# Side-chain swaps in a minibinder against an Actinomycetota protein

The target was the polyketide cyclase/dehydrase and lipid transport protein from Actinomycetota, or possibly one domain of it.

Target sequence: MWKFEHSETTTASAGQLWQQYADPSRWPEWDHETEWVTVNGPFATGTTGVLKPAGGPKTKFRFVEVTEHRSFTDVSMLPLAKMHFAHRIESTSEGSRFTHTVTITGPLSGLFGRVIGRKIAAGLPTAMRTLSALAEAA

Starting binder: PPDAADAEEELRRLRRLFAGWRALFARARERARRDGDEDDFDYDWLLRELIRQYRIELREILERLRQ

Backbone model:
Amino acid sequence: MWKFEHSETTTASAGQLWQQYADPSRWPEWDHETEWVTVNGPFATGTTGVLKPAGGPKTKFRFVEVTEHRSFTDVSMLPLAKMHFAHRIESTSEGSRFTHTVTITGPLSGLFGRVIGRKIAAGLPTAMRTLSALAEAA
Amino acid sequence: PPDAADAEEELRRLRRLFAGWRALFARARERARRDGDEDDFDYDWLLRELIRQYRIELREILERLRQ
Repeated sequence: MWKFEHSETTTASAGQLWQQYADPSRWPEWDHETEWVTVNGPFATGTTGVLKPAGGPKTKFRFVEVTEHRSFTDVSMLPLAKMHFAHRIESTSEGSRFTHTVTITGPLSGLFGRVIGRKIAAGLPTAMRTLSALAEAA
Repeated sequence: PPDAADAEEELRRLRRLFAGWRALFARARERARRDGDEDDFDYDWLLRELIRQYRIELREILERLRQ
């Protein structure tokens, strides 16, 4: 198993953060490691999509859990591996704390950690700080 | 600093490893196809990326040992 998790605090509310997540085609505005995203339906459990990472191939995914203003998780199937992107929001007295967790499981999880996971981990703190700034300004 | 024979042996080891991965990815692709999964993952990109990563590591090892 390969795993990376990062949390940020923000003055944005859960609703303000959710506005940044709820249109996946706009994710490249805060996640510069993503070139484009398309989805085949609403931002809801069961919807499939395609994400094109910078420097990598298009990757199909499915939302396996979407709970408005609280959390969502998308899953990508990789050769002999599975990648979960979990996102959760917790309210605080000053706004919110939000967490992105990337988990790669399966026989080739270490290999995918090397070729995919390390790039994601390197970019995630900056992407999340940008996400916070956009949410705060909304 | 390691001589060229050591670097050539490391390269041969990496080539054997990549041949193993190529065979593994071929089996994974066939299994997905047989099971009816719509698996259009770019296995060629994956193999090229692995080759690139290990070539970079080998270069770094040789450079450090030459310092």

All structures and binding effects described here were predicted by a model, and none should be taken as an experimental result.

Mutant 1. With E49Y/Y54G, both in the binder's second helix, the modelled interface deteriorated relative to the starting design. Neither version had a reliable placement on the target, so contacts could not explain the result, although glycine generally destabilizes a helix.

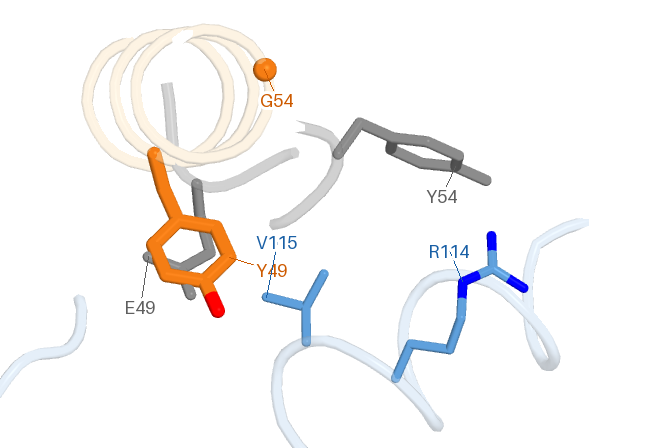
E49Y/Y54G near target Arg114 and Val115, with old side chains in gray, new ones in orange and target residues in blue. In every panel, a dashed line is a polar contact in that particular model; some don't hold up in repeat predictions, and the text doesn't count them.

Mutant 2. F25E/F41Y also made the modelled interface deteriorate. The swaps put a charge in place of a hydrophobic ring in the binder's first helix and added a hydroxyl in its loop. The binding mode remained uncertain.

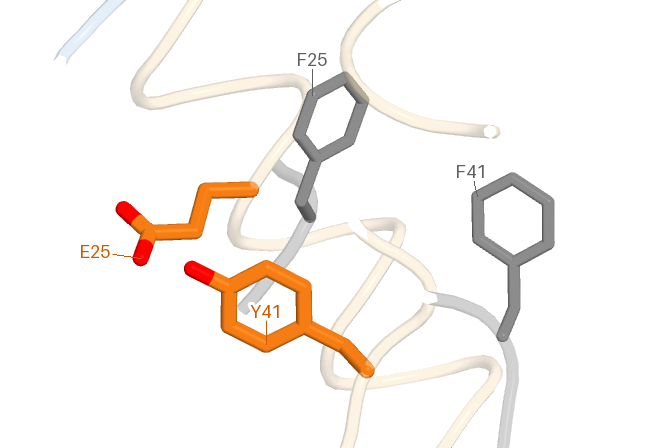
F25E/F41Y, with the old binder laid onto the new pose and no target residue close enough to draw.

Mutant 3. D40I/Y54H left the modelled interface about the same. Removing an acid from the binder's loop and shrinking a ring in its second helix produced no clear docking, and the starting design remained the current lead.

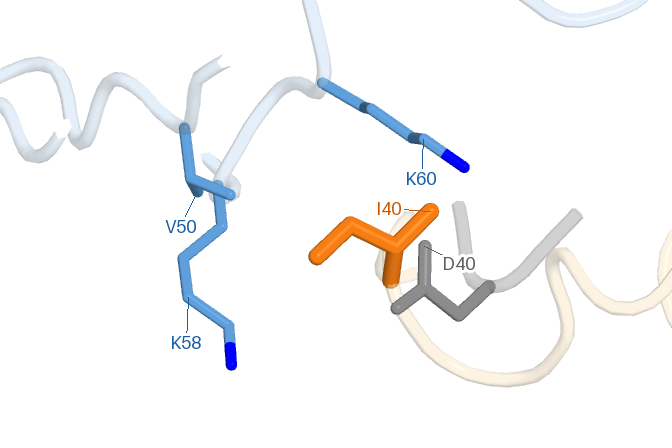
D40I with target Val50, Lys58 and Lys60.

Mutant 4. After W21L/W45I, the modelled interface deteriorated. Each binder helix traded a tryptophan for a smaller aliphatic side chain, but without dependable contacts the loss could not be traced to either.

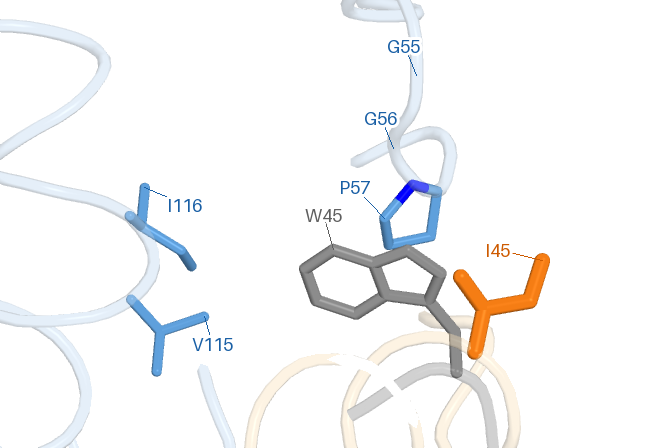
W45I beside target Gly55, Gly56, Pro57, Val115 and Ile116.

Mutant 5. L24K/W45E caused the modelled interface to deteriorate. Each binder helix gave up a hydrophobic residue for a charged one, perhaps removing useful nonpolar surface, though the complex was too uncertain to show this.

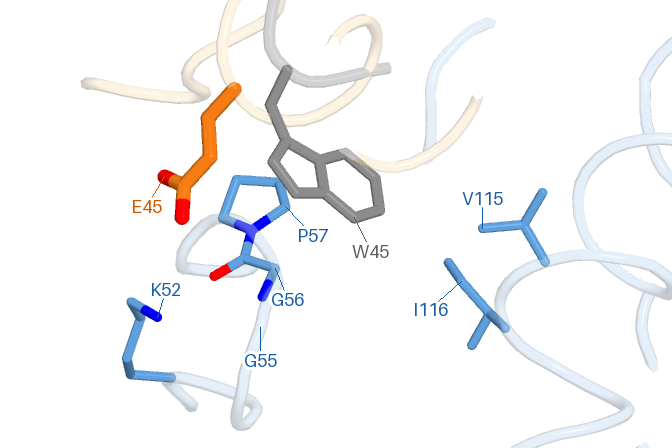
W45E with target Lys52, Gly55, Gly56, Pro57, Val115 and Ile116.

Mutant 6. The swaps were L46E/E57F, and the modelled interface deteriorated. In effect, a hydrophobic position and an acidic one traded places along the binder's second helix, and no convincing docking emerged.

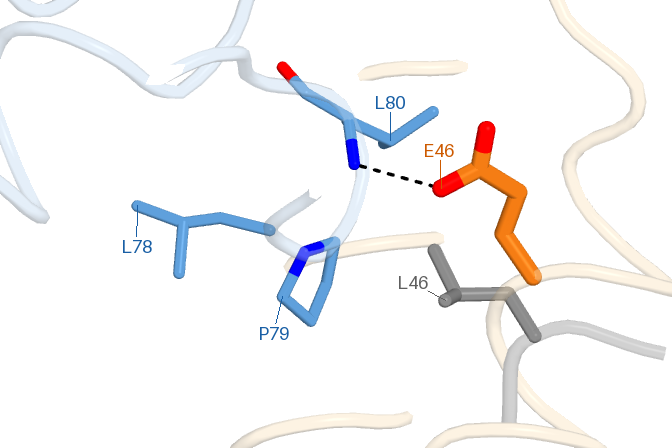
L46E near target Leu78, Pro79 and Leu80, with the old binder laid onto the new pose.

Mutant 7. With F41I alone, the modelled interface deteriorated. This suggested that the binder's loop was better served by phenylalanine than by a smaller, branched side chain, although there were no trustworthy contacts to say why.

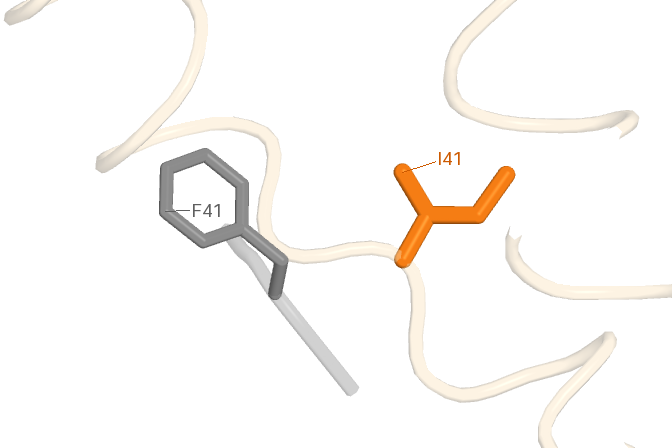
F41I, with the old binder superimposed on the new pose and no target residue near enough to show.

Mutant 8. R31F made no appreciable difference to the modelled interface. An aromatic ring in place of a positive charge in the binder's first helix left the docking unresolved, and the swap was not kept.

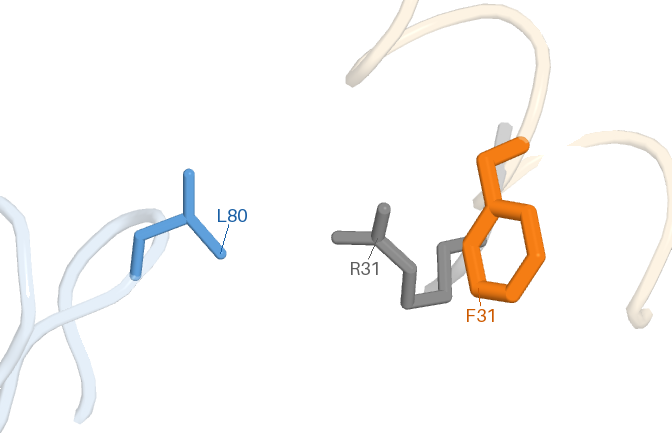
R31F beside target Leu80.

Mutant 9. Following F25N/E57W, the modelled interface deteriorated. The binder's first helix lost a hydrophobic ring while its second gained one at the expense of an acid. The placement was again too doubtful to interpret.

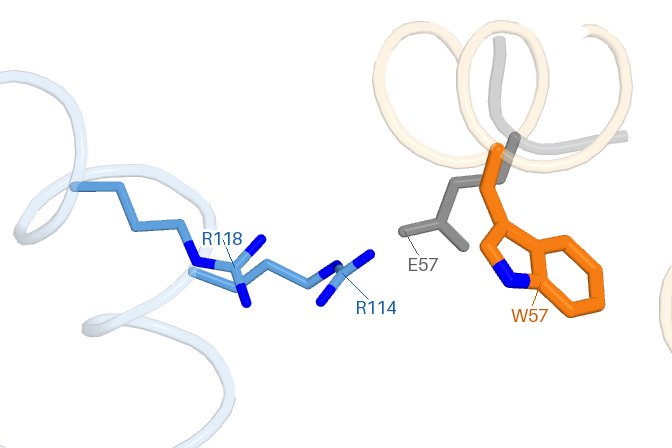
E57W with target Arg114 and Arg118.

Mutant 10. R31I/W45F improved the modelled interface greatly, and this mutant became the current lead. The binder now had a well-defined placement, with Phe45 of its second helix resting against target Gly56 and Pro57, a loop whose exposed backbone and proline ring suit an aromatic face. Binder Ile31, in the first helix, made no consistent target contact, so any contribution from it was probably indirect. Because the swaps came together, this mutant alone could credit neither.

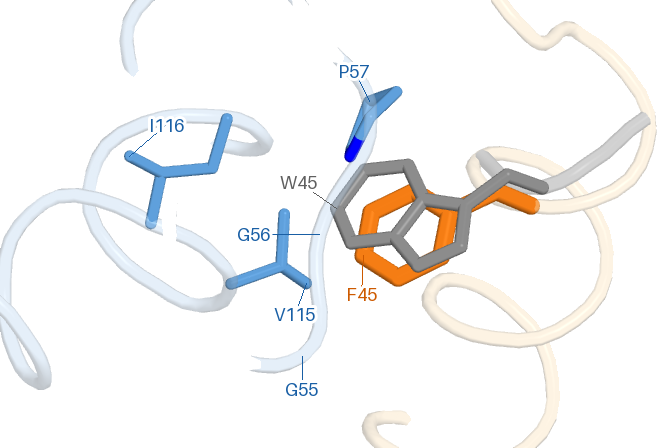
W45F with target Gly55, Gly56, Pro57, Val115 and Ile116.

Mutant 11. With E57N, the modelled interface deteriorated sharply. Glu57, in the binder's second helix, had lain against target Arg114 and formed a salt bridge with it. Asparagine is shorter and neutral, and the binder no longer docked reliably, suggesting that the charge pair helped to position it.

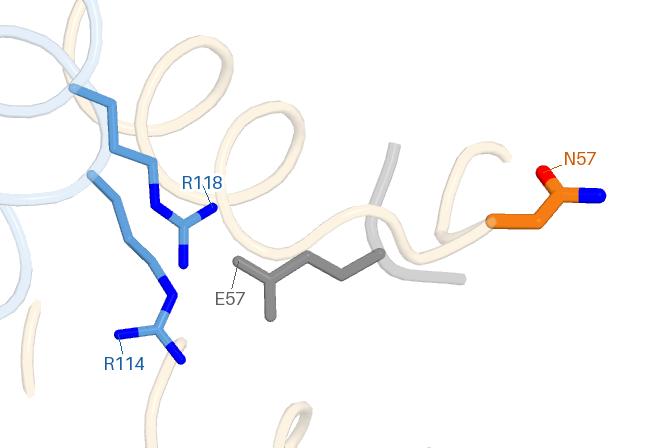
E57N near target Arg114 and Arg118, with the mutant laid onto the earlier design's pose.

Mutant 12. A28L led to a large deterioration of the modelled interface. Ala28, in the binder's first helix, had sat against target Leu80. The placement became uncertain with leucine, probably because a space that fitted a methyl group could not accept more bulk.

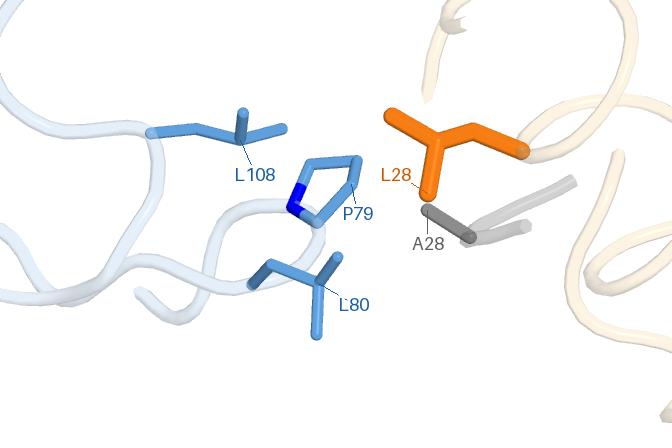
A28L with target Pro79, Leu80 and Leu108.

Mutant 13. W21H/I56R made the modelled interface deteriorate. Trp21, in the binder's first helix, had spanned target Leu108, Gly110, Leu111 and Arg114. Histidine reached only Leu111, though it added a hydrogen bond to that residue's backbone, and binder Glu57 lost its packing against Arg114. Binder position 56, in the second helix, had no stable target contact before or after. The smaller ring was a plausible cause, but was not tested alone.

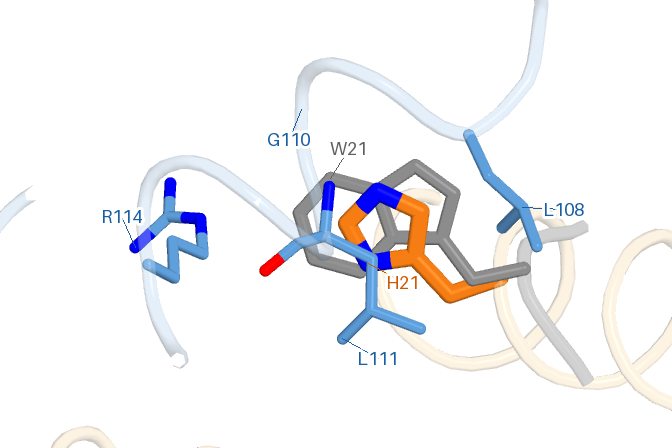
W21H among target Leu108, Gly110, Leu111 and Arg114.

Mutant 14. After F25Y/L50D, the modelled interface deteriorated severely. Binder Phe25 had only grazed target Leu108, while Leu50, in the second helix, had pressed against target Leu111. The mutant had no dependable docking. A charged aspartate facing a leucine was a likely cost, though the tyrosine could also have contributed.

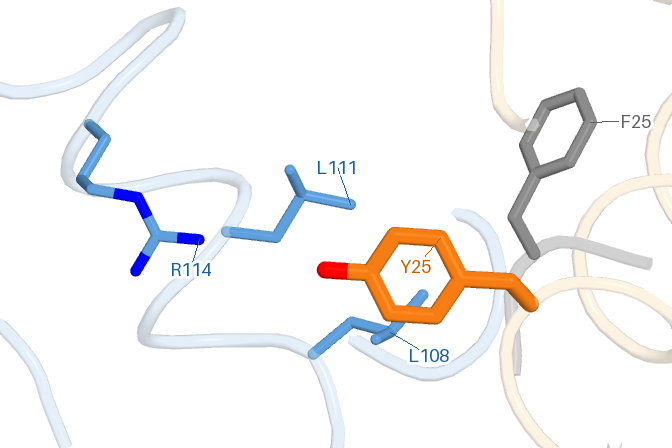
F25Y with target Leu108, Leu111 and Arg114.

Mutant 15. The swaps were F45K/L46Y, and the modelled interface deteriorated greatly. Binder Phe45 had covered target Gly56 and Pro57, and its neighbor Leu46 had met target Leu111 and Phe112. The defined binding mode disappeared, perhaps because lysine offered no flat face, because tyrosine crowded a hydrophobic patch, or both.

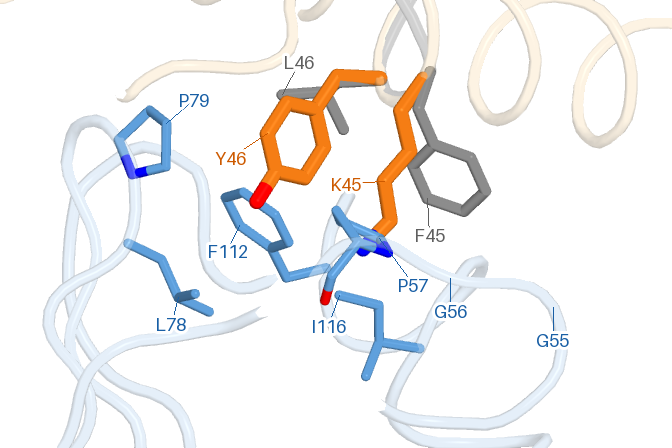
F45K/L46Y laid onto the earlier design's pose, with target Gly55, Gly56, Pro57, Leu78, Pro79, Phe112 and Ile116.

Mutant 16. With F18Y/L50M, the modelled interface improved, and both swaps joined the current lead. In the binder's first helix, Phe18 had made no consistent target contact, whereas Tyr18 brushed target Arg114. Binder Met50 preserved the contact with target Leu111, while binder Glu57 lost its packing against Arg114. Tyrosine's longer, polar tip or methionine's flexibility may have helped, but these small contact changes did not clearly explain the gain.

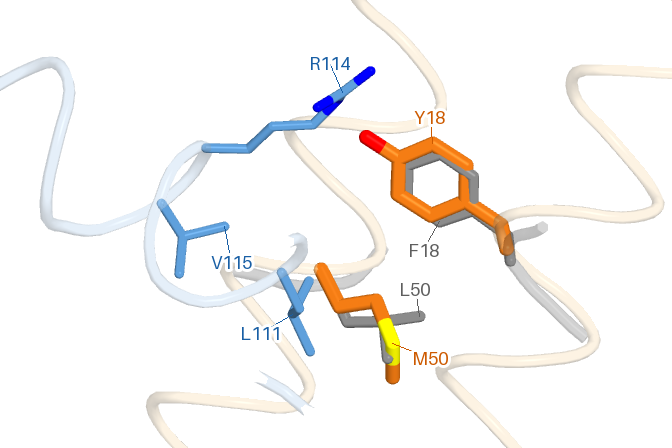
F18Y/L50M with target Leu111, Arg114 and Val115.

Mutant 17. W21E/D42M caused the modelled interface to deteriorate. Binder Glu21 still touched target Leu108 and Leu111, adding a hydrogen bond to the Leu111 backbone and a salt bridge to Arg114, but lacked tryptophan's packing against Gly110 and Arg114. Met42, in the binder's loop, met target Pro57 as aspartate had. Elsewhere, binder Tyr18 gained a hydrogen bond to target Arg114, and binder Phe25 settled against Leu108. However, binder Phe41 lost target Pro79 and Phe112, and binder Leu46 exchanged target Leu111 for Pro79. The new polar bonds apparently did not repay the lost aromatic packing, though neither swap was isolated.

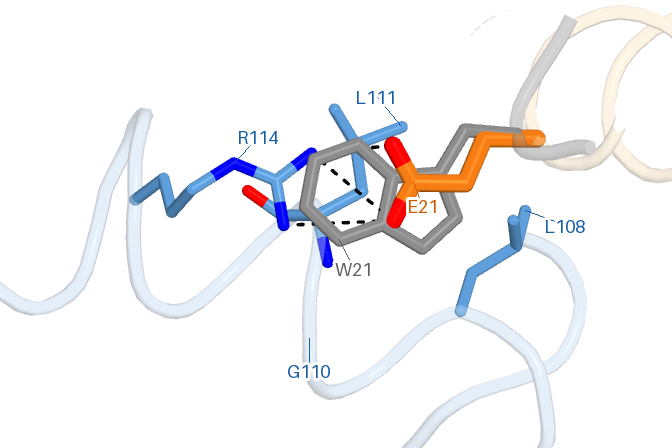
W21E among target Leu108, Gly110, Leu111 and Arg114.

Mutant 18. F45W improved the modelled interface and was carried forward. Binder Trp45 kept the contacts with target Gly56 and Pro57, reached Ile116 and formed a hydrogen bond to the Gly55 backbone. Its larger ring and NH donor probably outweighed the loss of contact between binder Gln53 and target Val115. Since this swap restored the starting residue, it hinted that R31I had driven the gain in mutant 10, although F18Y/L50M had since changed the background.

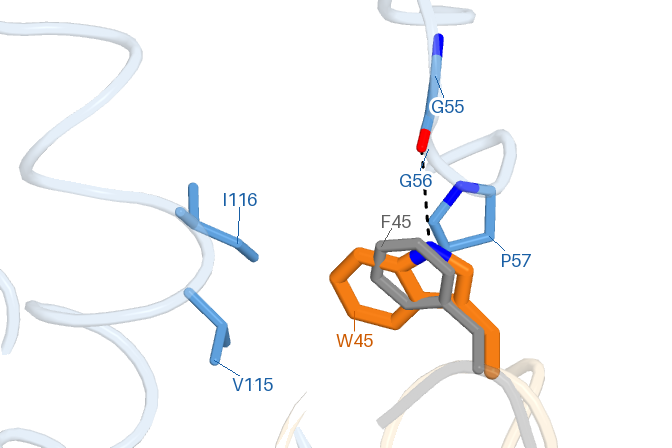
F45W with target Gly55, Gly56, Pro57, Val115 and Ile116.

Mutant 19. After R27F, the modelled interface was essentially unchanged, and the current lead stood. Arg27, in the binder's first helix, had no lasting target contact, and phenylalanine only skimmed target Leu80, presumably too lightly to matter.

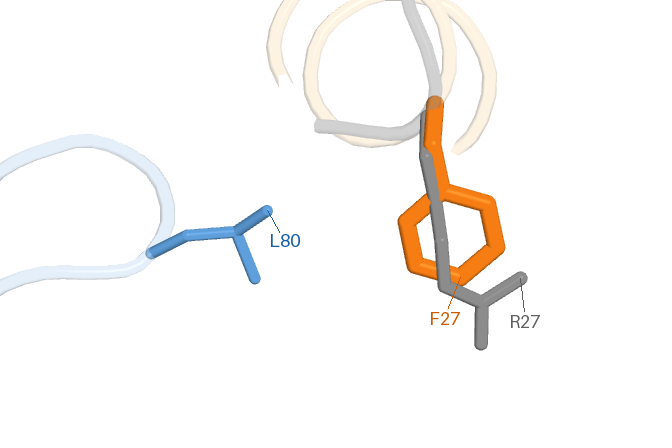
R27F beside target Leu80.

The best design overall was mutant 18, which differed from the start by F18Y/R31I/L50M. Its modelled interface was greatly improved and confidently predicted.

Final binder: PPDAADAEEELRRLRRLYAGWRALFARAREIARRDGDEDDFDYDWLLREMIRQYRIELREILERLRQ

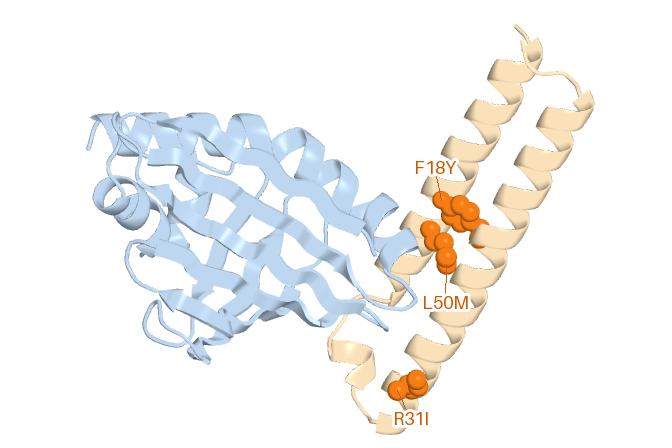
The whole final complex, with the target in pale blue, the binder in pale orange and side chains that differ from the start as orange spheres.

For this target, the predictions favored a largely hydrophobic binding face built around aromatic rings. Binder Trp21 lay across target Leu108, Gly110, Leu111 and Arg114, and binder Phe41 met target Pro57, Leu78, Pro79 and Phe112. At binder position 45, tryptophan outdid phenylalanine, covering the target's Gly55–Pro57 loop and bonding to its backbone.

Smaller nonpolar side chains filled in around these: binder Leu24 against target Leu80, Pro107 and Leu108, binder Ala28 against Leu80, and binder Leu46 and Met50 against Leu111. Acids complemented the target's positive charges, with binder Glu57 paired to Arg114 and binder Asp40 to Lys60, though only Glu57 was tested alone. The favored design also carried Tyr18 and Ile31, whose individual roles remained uncertain.

The predictions argued against enlarging binder Ala28 to leucine, neutralizing Glu57 or trading Phe41 for isoleucine. On the less direct evidence of paired swaps, they also disfavored smaller residues at binder position 21 and charges at 24, 45, 46 or 50.